Shaping a minibinder for a Deinococcus DUF7669 protein

The target is a DUF7669 domain-containing protein from an unclassified Deinococcus: MTYRDEILDVVRDLVRDRPTRQFTLAEVIVEMQERGSACKIPTINTYVSSMMCVNAPRHRRKQYADFERVGPGQYRLL

The starting minibinder has 81 residues: MRYFVRITVHDAPSEDIRELFDFVIAQAPDAGLRLYEVSLERNVIELDAENNVYDQEGLKELYEQMADLFELDVTVEVRQL

Backbone model:
């Protein structure tokens, strides 16, 4: 299981009952830690805010359309 | 705790450095940091942090990972204020 897969599992659970499908980076970090994930906080940030975010500023690594940034630290599951 | 972060980019074209710095600036609020100074002449960007989500090693790791997204070689210095 990749870190991306792990983060997706957490986000799906967080937003399961949310009509807006929105979550915060802080919520993902807390839940990942509660699940005993080996993924470090800086890595969670980097994945959620860049590689997994469709409207992140451009970079040179692979970019997935998992989330959309809707405000500071605030994201929506696509 | 408050931290000061300095990122120095090594051996890179100016446009690549600008792209990284633009990214760092855009993502700073998500990391609980704010821009302190940018110098393209010195290839340096500096930020300070008032949040306590990261320790010194965490901030160093964060910005090293950001630089890796751009395939740039950097030195990240973190000081506790």
């Amino acid at each position: 299981m990749t870190y991306r897969d792990e983060i997706l599992d957490v986000v799906r659970d967080l937003v399961r009952d949310r009509p807006t499908r929105q979550f915060t980076l802080a919520e993902v970090i807390v839940e990942m830690q509660e699940r005993g994930s080996a993924c470090k906080i800086p890595t969670i940030n980097t994945y959620v805010s860049s590689m997994m975010c469709v409207n992140a500023p451009r970079h040179r690594r692979k970019q997935y359309a998992d989330f959309e940034r809707v405000g500071p630290g605030q994201y929506r599951l696509l | 705790m408050r931290y000061f972060v300095r990122i120095t980019v090594h051996d890179a074209p100016s446009e690549d450095i600008r792209e990284l710095f633009d990214f760092v600036i855009a993502q700073a609020p998500d990391a609980g940091l704010r821009l302190y100074e940018v110098s393209l002449e010195r290839n340096v960007i500096e930020l300070d942090a008032e949040n306590n989500v990261y320790d010194q090693e965490g901030l160093k790791e964060l910005y090293e990972q950001m630089a890796d997204l751009f395939e740039l070689d950097v030195t990240v210095e973190v000081r506790q204020l």

The target site includes a largely helical stretch from Lys40 to Met51, a basic loop from Pro57 to Arg61, and a patch around Arg69 and Tyr75. The binder meets it mainly with two helices. Every structure here is computed, and every statement about binding is a prediction from a modelled interface, not a measurement. All replacements are in the binder, and each mutant is compared with the parent sequence, the best design so far.

What does p.Asp16Pro + p.Phe23Ile do in the first helix?

Result: Predicted affinity decreases sharply, and no reliable complex emerges. In the parent sequence, Asp16 forms a salt bridge with target Arg60, while Phe23 rests against target Ser50 and Pro57. Lost charge, a proline-strained helix or the missing ring could each be responsible.

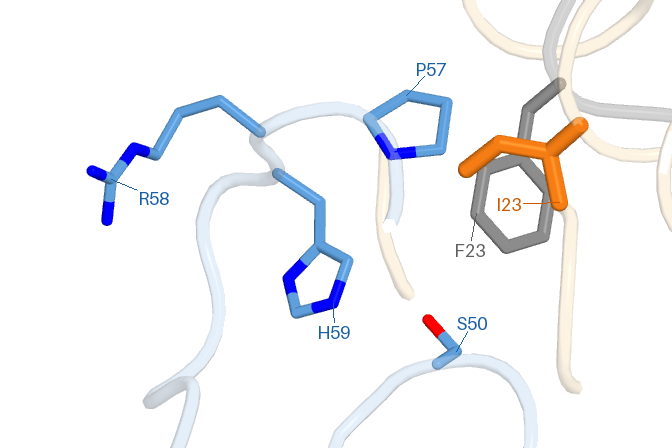
The p.Phe23Ile replacement, old side chain gray and new orange, with target Ser50, Pro57, Arg58 and His59 in blue. Each close-up shows one of several predicted models, with close polar atoms joined by dashes; the text follows the consensus of the predictions, so the two can differ.

How does p.Phe23Gln + p.Tyr54His fare?

Result: Predicted affinity increases, and both replacements are kept. Gln23 stays against target Pro57 and hydrogen-bonds to target Ser50. In a binder loop, His54 retains tyrosine's contact with target Ile41 and Pro42 but loses its hydrogen bond to target Asn45. Either change could supply the gain.

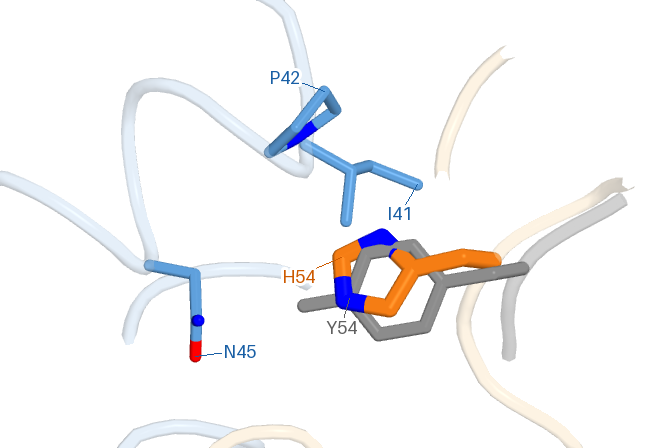
The p.Tyr54His replacement beside target Ile41, Pro42 and Asn45.

What about p.Asp68Ser + p.Glu71Phe, in the second helix and the following loop?

Result: The mutant scores far below the parent sequence and cannot be placed with confidence. Both original acids form salt bridges with target Arg61, so removing them together may leave that positive charge poorly compensated.

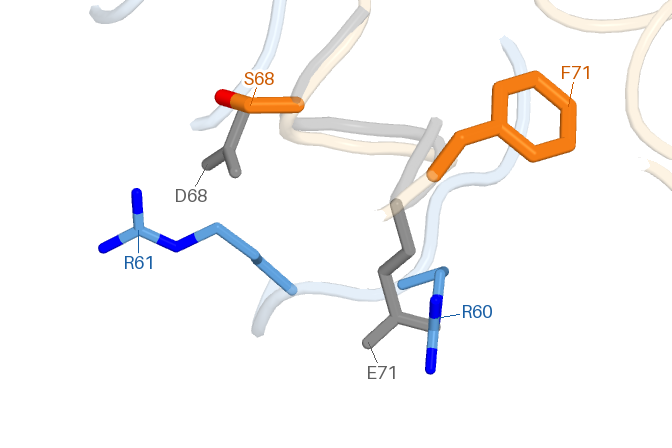
The p.Asp68Ser + p.Glu71Phe replacements with target Arg60 and Arg61.

Where does p.Gln23Leu + p.Glu71Trp lead?

Result: By the model, this mutant is much less likely to bind, and its position is uncertain. Leucine cannot make Gln23's hydrogen bond to target Ser50, and tryptophan puts bulk where Glu71 meets target Arg60 and Arg61. Either may contribute.

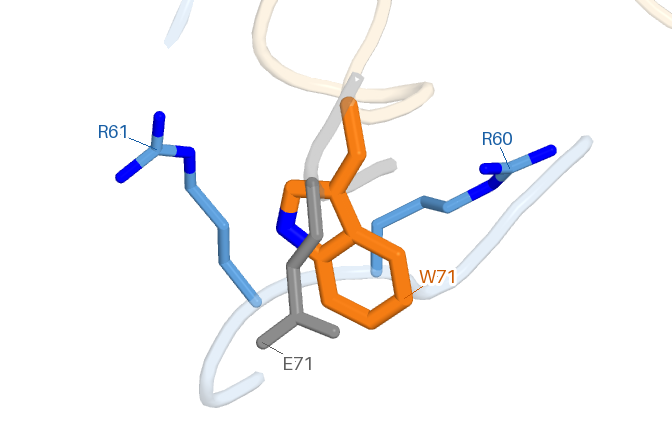
The p.Glu71Trp replacement near target Arg60 and Arg61.

What happens with p.Met66Tyr, in the second helix?

Result: Predicted affinity decreases, so methionine stays. Met66 has no lasting target contact, whereas Tyr66 hydrogen-bonds to target Asn45 and leans on target Thr46, against which binder Gln65 now also packs. These added contacts do not explain the decline.

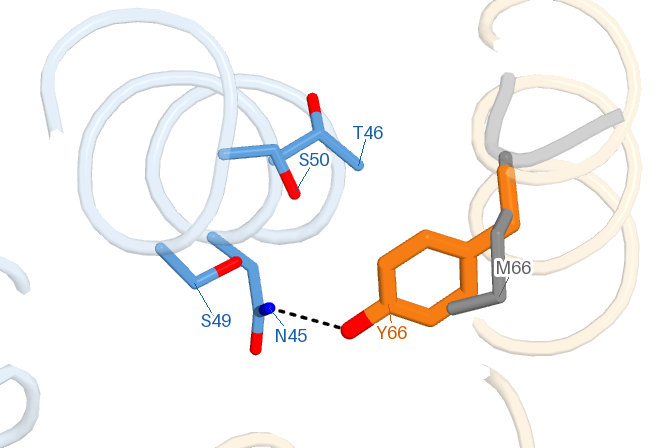
The p.Met66Tyr replacement with target Asn45, Thr46, Ser49 and Ser50.

How does the loop respond to p.Glu71Gln?

Result: This mutant scores above the parent sequence and takes its place. Gln71 gives up the salt bridge to target Arg61 but still lies against target Arg60 and Arg61, and binder His54 gains contact with target Asn45. With binder Asp68 already pairing with that Arg61, a second acid may be unnecessary.

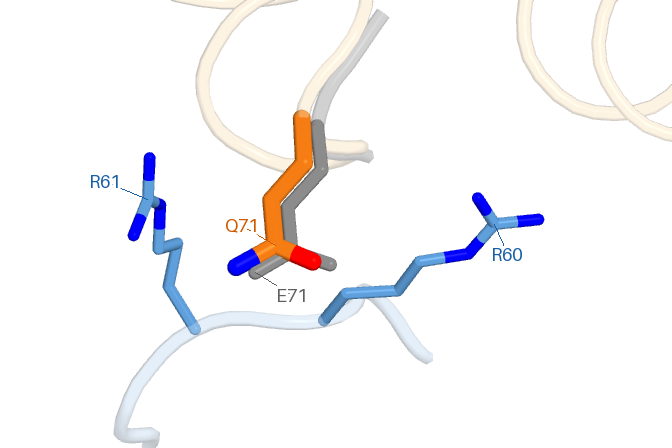
The p.Glu71Gln replacement beside target Arg60 and Arg61.

What follows from p.Gln23Phe + p.Gln65Leu, one in each helix?

Result: The model finds binding more likely, and both are carried forward. Phe23 keeps the contact with target Pro57 and adds target His59. Leu65 trades glutamine's hydrogen bonds to target Thr43 and Thr46 for packing against target Pro42 and Thr46, whose ring and methyl group plausibly suit leucine. Neither replacement can be credited alone.

Elsewhere, binder Gln27 reaches target Pro57, binder Leu69 adds a backbone hydrogen bond with target Arg61, and binder Phe70 takes over from Gln71 against target Arg60.

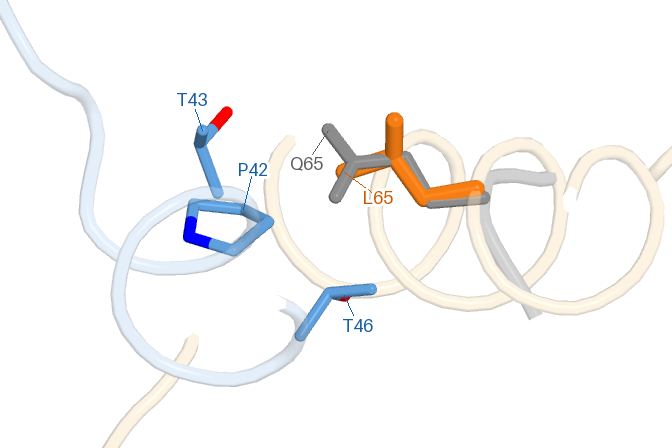
The p.Gln65Leu replacement with target Pro42, Thr43 and Thr46.

What does the second helix make of p.Gly58Trp + p.Phe70Tyr?

Result: Predicted affinity decreases steeply, leaving no trustworthy arrangement. Gly58 only grazes target Pro42, and Phe70 sits against target His59 and Arg60. Tryptophan's bulk or tyrosine's hydroxyl may not fit.

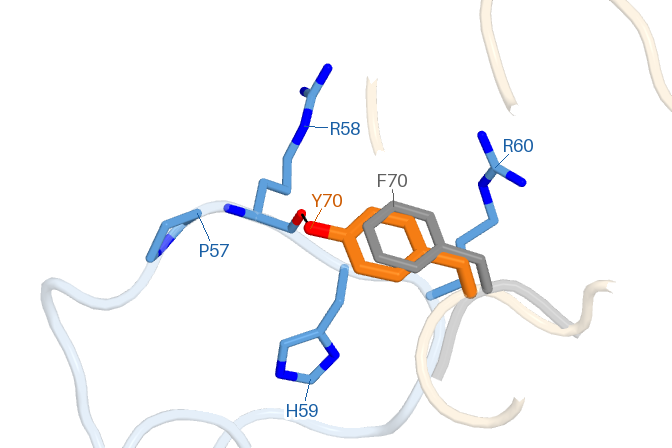
The p.Phe70Tyr replacement along target Pro57, Arg58, His59 and Arg60.

And p.Asp30Thr + p.Glu61Arg, across the two helices?

Result: It scores far below the parent sequence, without a dependable docking. Asp30 pairs with target Arg69 and hydrogen-bonds to target Tyr75 and the Gly73 backbone, while Glu61 pairs with target Lys40. Removing one negative charge and reversing the other probably spoils this complementarity.

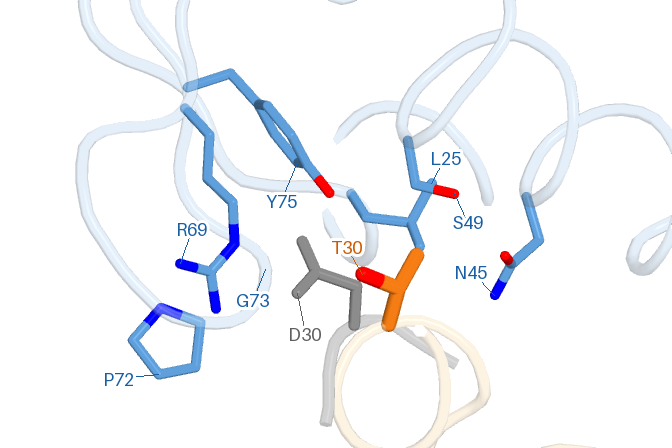
The p.Asp30Thr replacement, overlaid on the earlier design's pose, with target Arg69, Gly73 and Tyr75.

What should we expect of p.Ala31Ser + p.Tyr63His, again one per helix?

Result: Predicted affinity increases, making this the parent sequence. Binder position 31 only brushes target Asn45 before and after, and position 63 makes no persistent target contact. The contacts leave this gain unexplained.

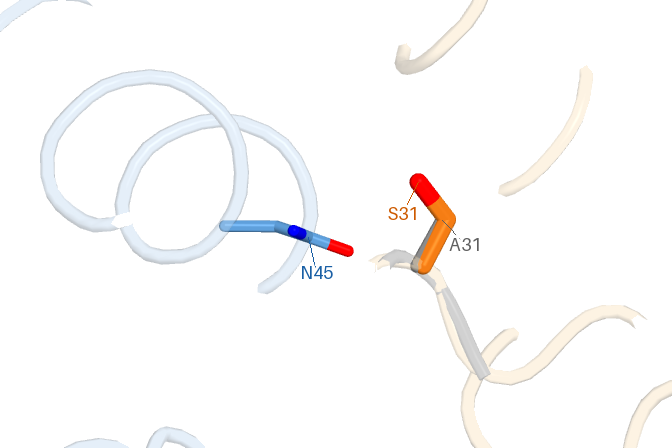
The p.Ala31Ser replacement near target Asn45.

How does p.Arg34Val + p.Met66Tyr compare?

Result: Predicted affinity is about unchanged, and neither is kept. Position 34, in the binder's second strand, has no steady hold on the target either way. Tyr66 again engages target Asn45 and Thr46. Binder Ser31 gains a hydrogen bond to that asparagine, while binder Asp30 loses its backbone bond to it and settles against target Gly73. These shifts may cancel.

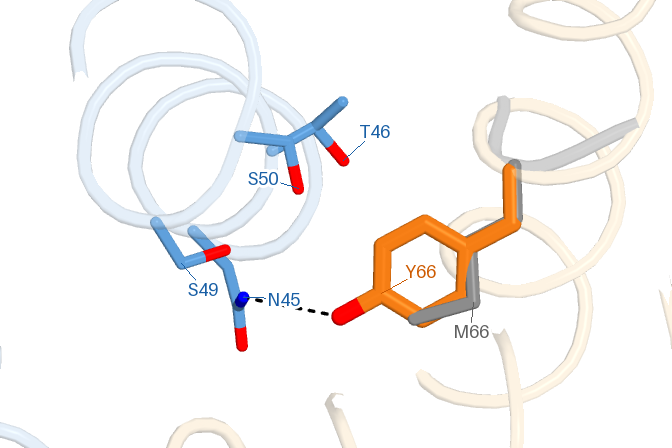
The p.Met66Tyr replacement beside target Asn45, Thr46, Ser49 and Ser50.

What comes of p.Ser31Ala + p.Tyr36His?

Result: Binding is much less likely by the model, which finds no convincing placement. Ser31 hardly meets target Asn45, and Tyr36, in the second strand, has no stable target contact. Earlier parent sequences tolerate Ala31, so an effect of His36 on the binder's fold is possible, though unproven.

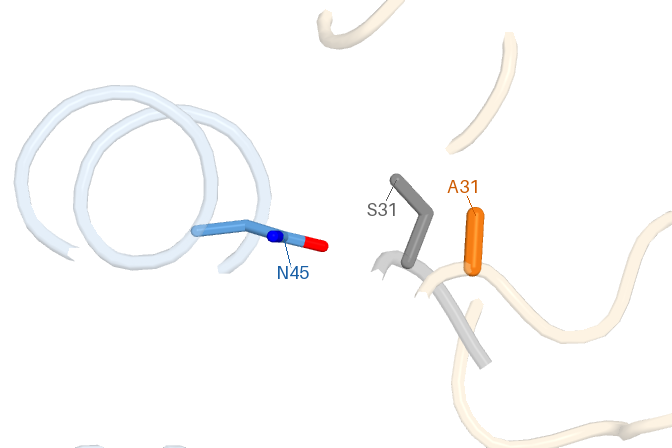
The p.Ser31Ala replacement, overlaid on the earlier design's pose, near target Asn45.

What is the effect of p.Leu69Asp, in the second helix?

Result: Predicted affinity decreases greatly, and the complex becomes uncertain. Leu69 nestles among target Thr46, Met51, His59 and Arg61, its backbone hydrogen-bonded to those of target Arg60 and Arg61. Despite the basic loop nearby, this spot appears to need a nonpolar side chain, since burying a carboxylate is costly.

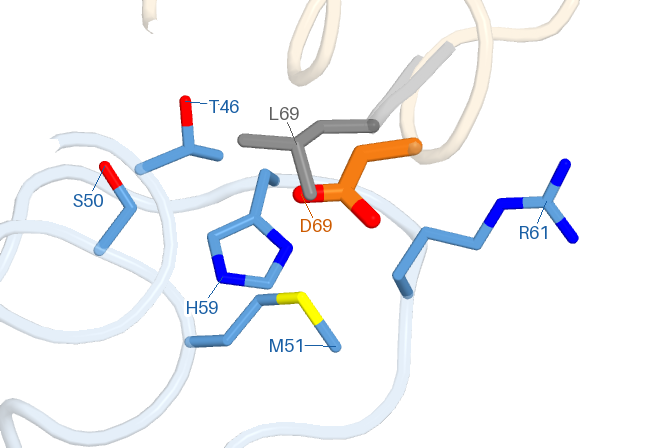
The p.Leu69Asp replacement, overlaid on the earlier design's pose, with target Thr46, Met51, His59 and Arg61.

Where does p.Asp16Pro + p.Asp68Thr land?

Result: It scores far below the parent sequence, with no reliable orientation. The original aspartates form salt bridges with target Arg60 and Arg61, respectively. Their charges may matter, but proline and threonine are also poor helix formers.

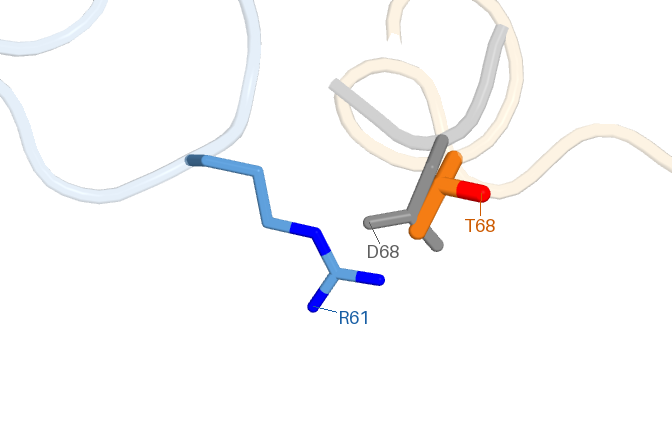
The p.Asp68Thr replacement, overlaid on the earlier design's pose, beside target Arg61.

What about p.Met1Pro + p.Met66Tyr?

Result: The model rates this mutant far less likely to bind and cannot position it securely. Neither Met1, in the first strand, nor Met66 consistently touches the target, so lost contacts offer no explanation.

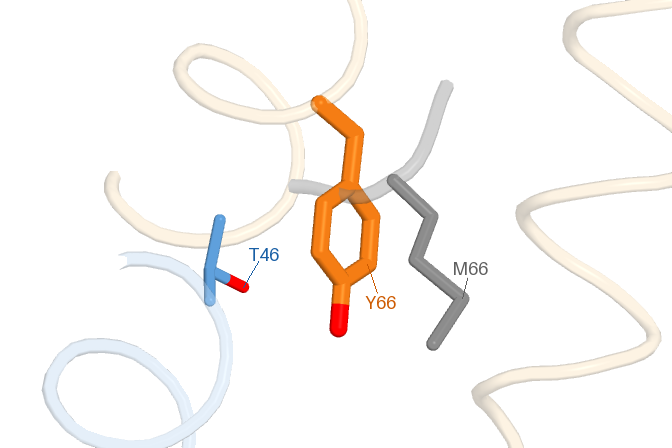
The p.Met66Tyr replacement near target Thr46.

How does p.Arg42Gly, in a binder loop, turn out?

Result: It scores about level with the parent sequence, which is retained. Neither arginine nor glycine holds a target contact here, consistent with a position outside the interface.

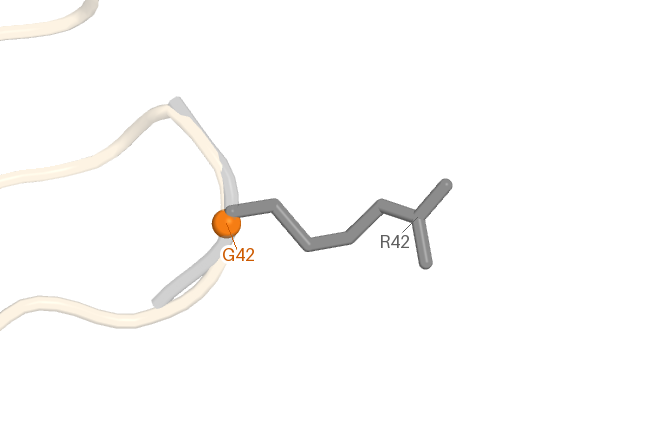
The p.Arg42Gly replacement, with no target residue close enough to draw.

The best design carries p.Ala31Ser + p.Tyr54His + p.Tyr63His + p.Gln65Leu + p.Glu71Gln, with Phe23 restored. Its modelled interface is confident, and its predicted affinity is far above that of the start.

Its sequence is: MRYFVRITVHDAPSEDIRELFDFVIAQAPDSGLRLYEVSLERNVIELDAENNVHDQEGLKELHELMADLFQLDVTVEVRQL

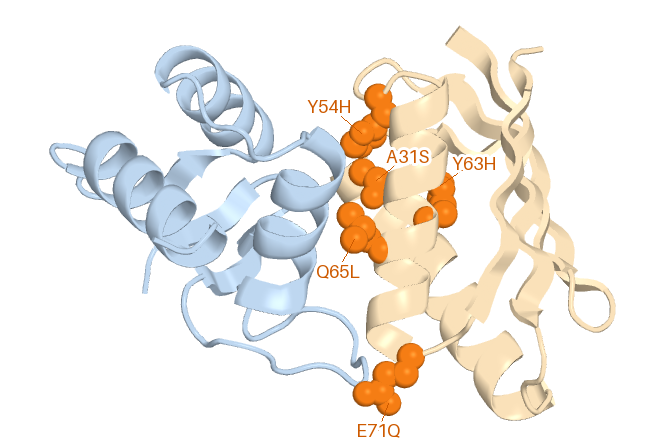
The final complex, target pale blue and binder pale orange, with side chains that differ from the start as orange spheres.

What, then, does this target want? The predictions favor binder acids facing its basic residues: Asp16 and Glu19 at target Arg60, Asp30 at target Arg69, Glu61 at target Lys40, and Asp68 at target Arg61. Between these they favor nonpolar packing, with binder Leu62 and Leu65 over target Pro42, binder Phe23 and Phe70 by target His59, and binder Leu69 against target Met51. Of these, only Leu69 is tested alone.

Neutral polar side chains complete the modelled interface: binder Gln27 bonds to target Ser49 and Ser50, binder His54 bonds to target Asn45, and glutamine is preferred to glutamate at binder position 71. The binder pair Ser31 and His63 is favored for unclear reasons.

On the binder, the predictions argue against aspartate at 69 and show no benefit from tyrosine at 66, despite its extra contacts. With less certainty, because the replacements come in pairs, they discourage removing the acids at 16, 30, 61 and 68, putting proline in the first helix, and placing large aromatic side chains at 58 or 71.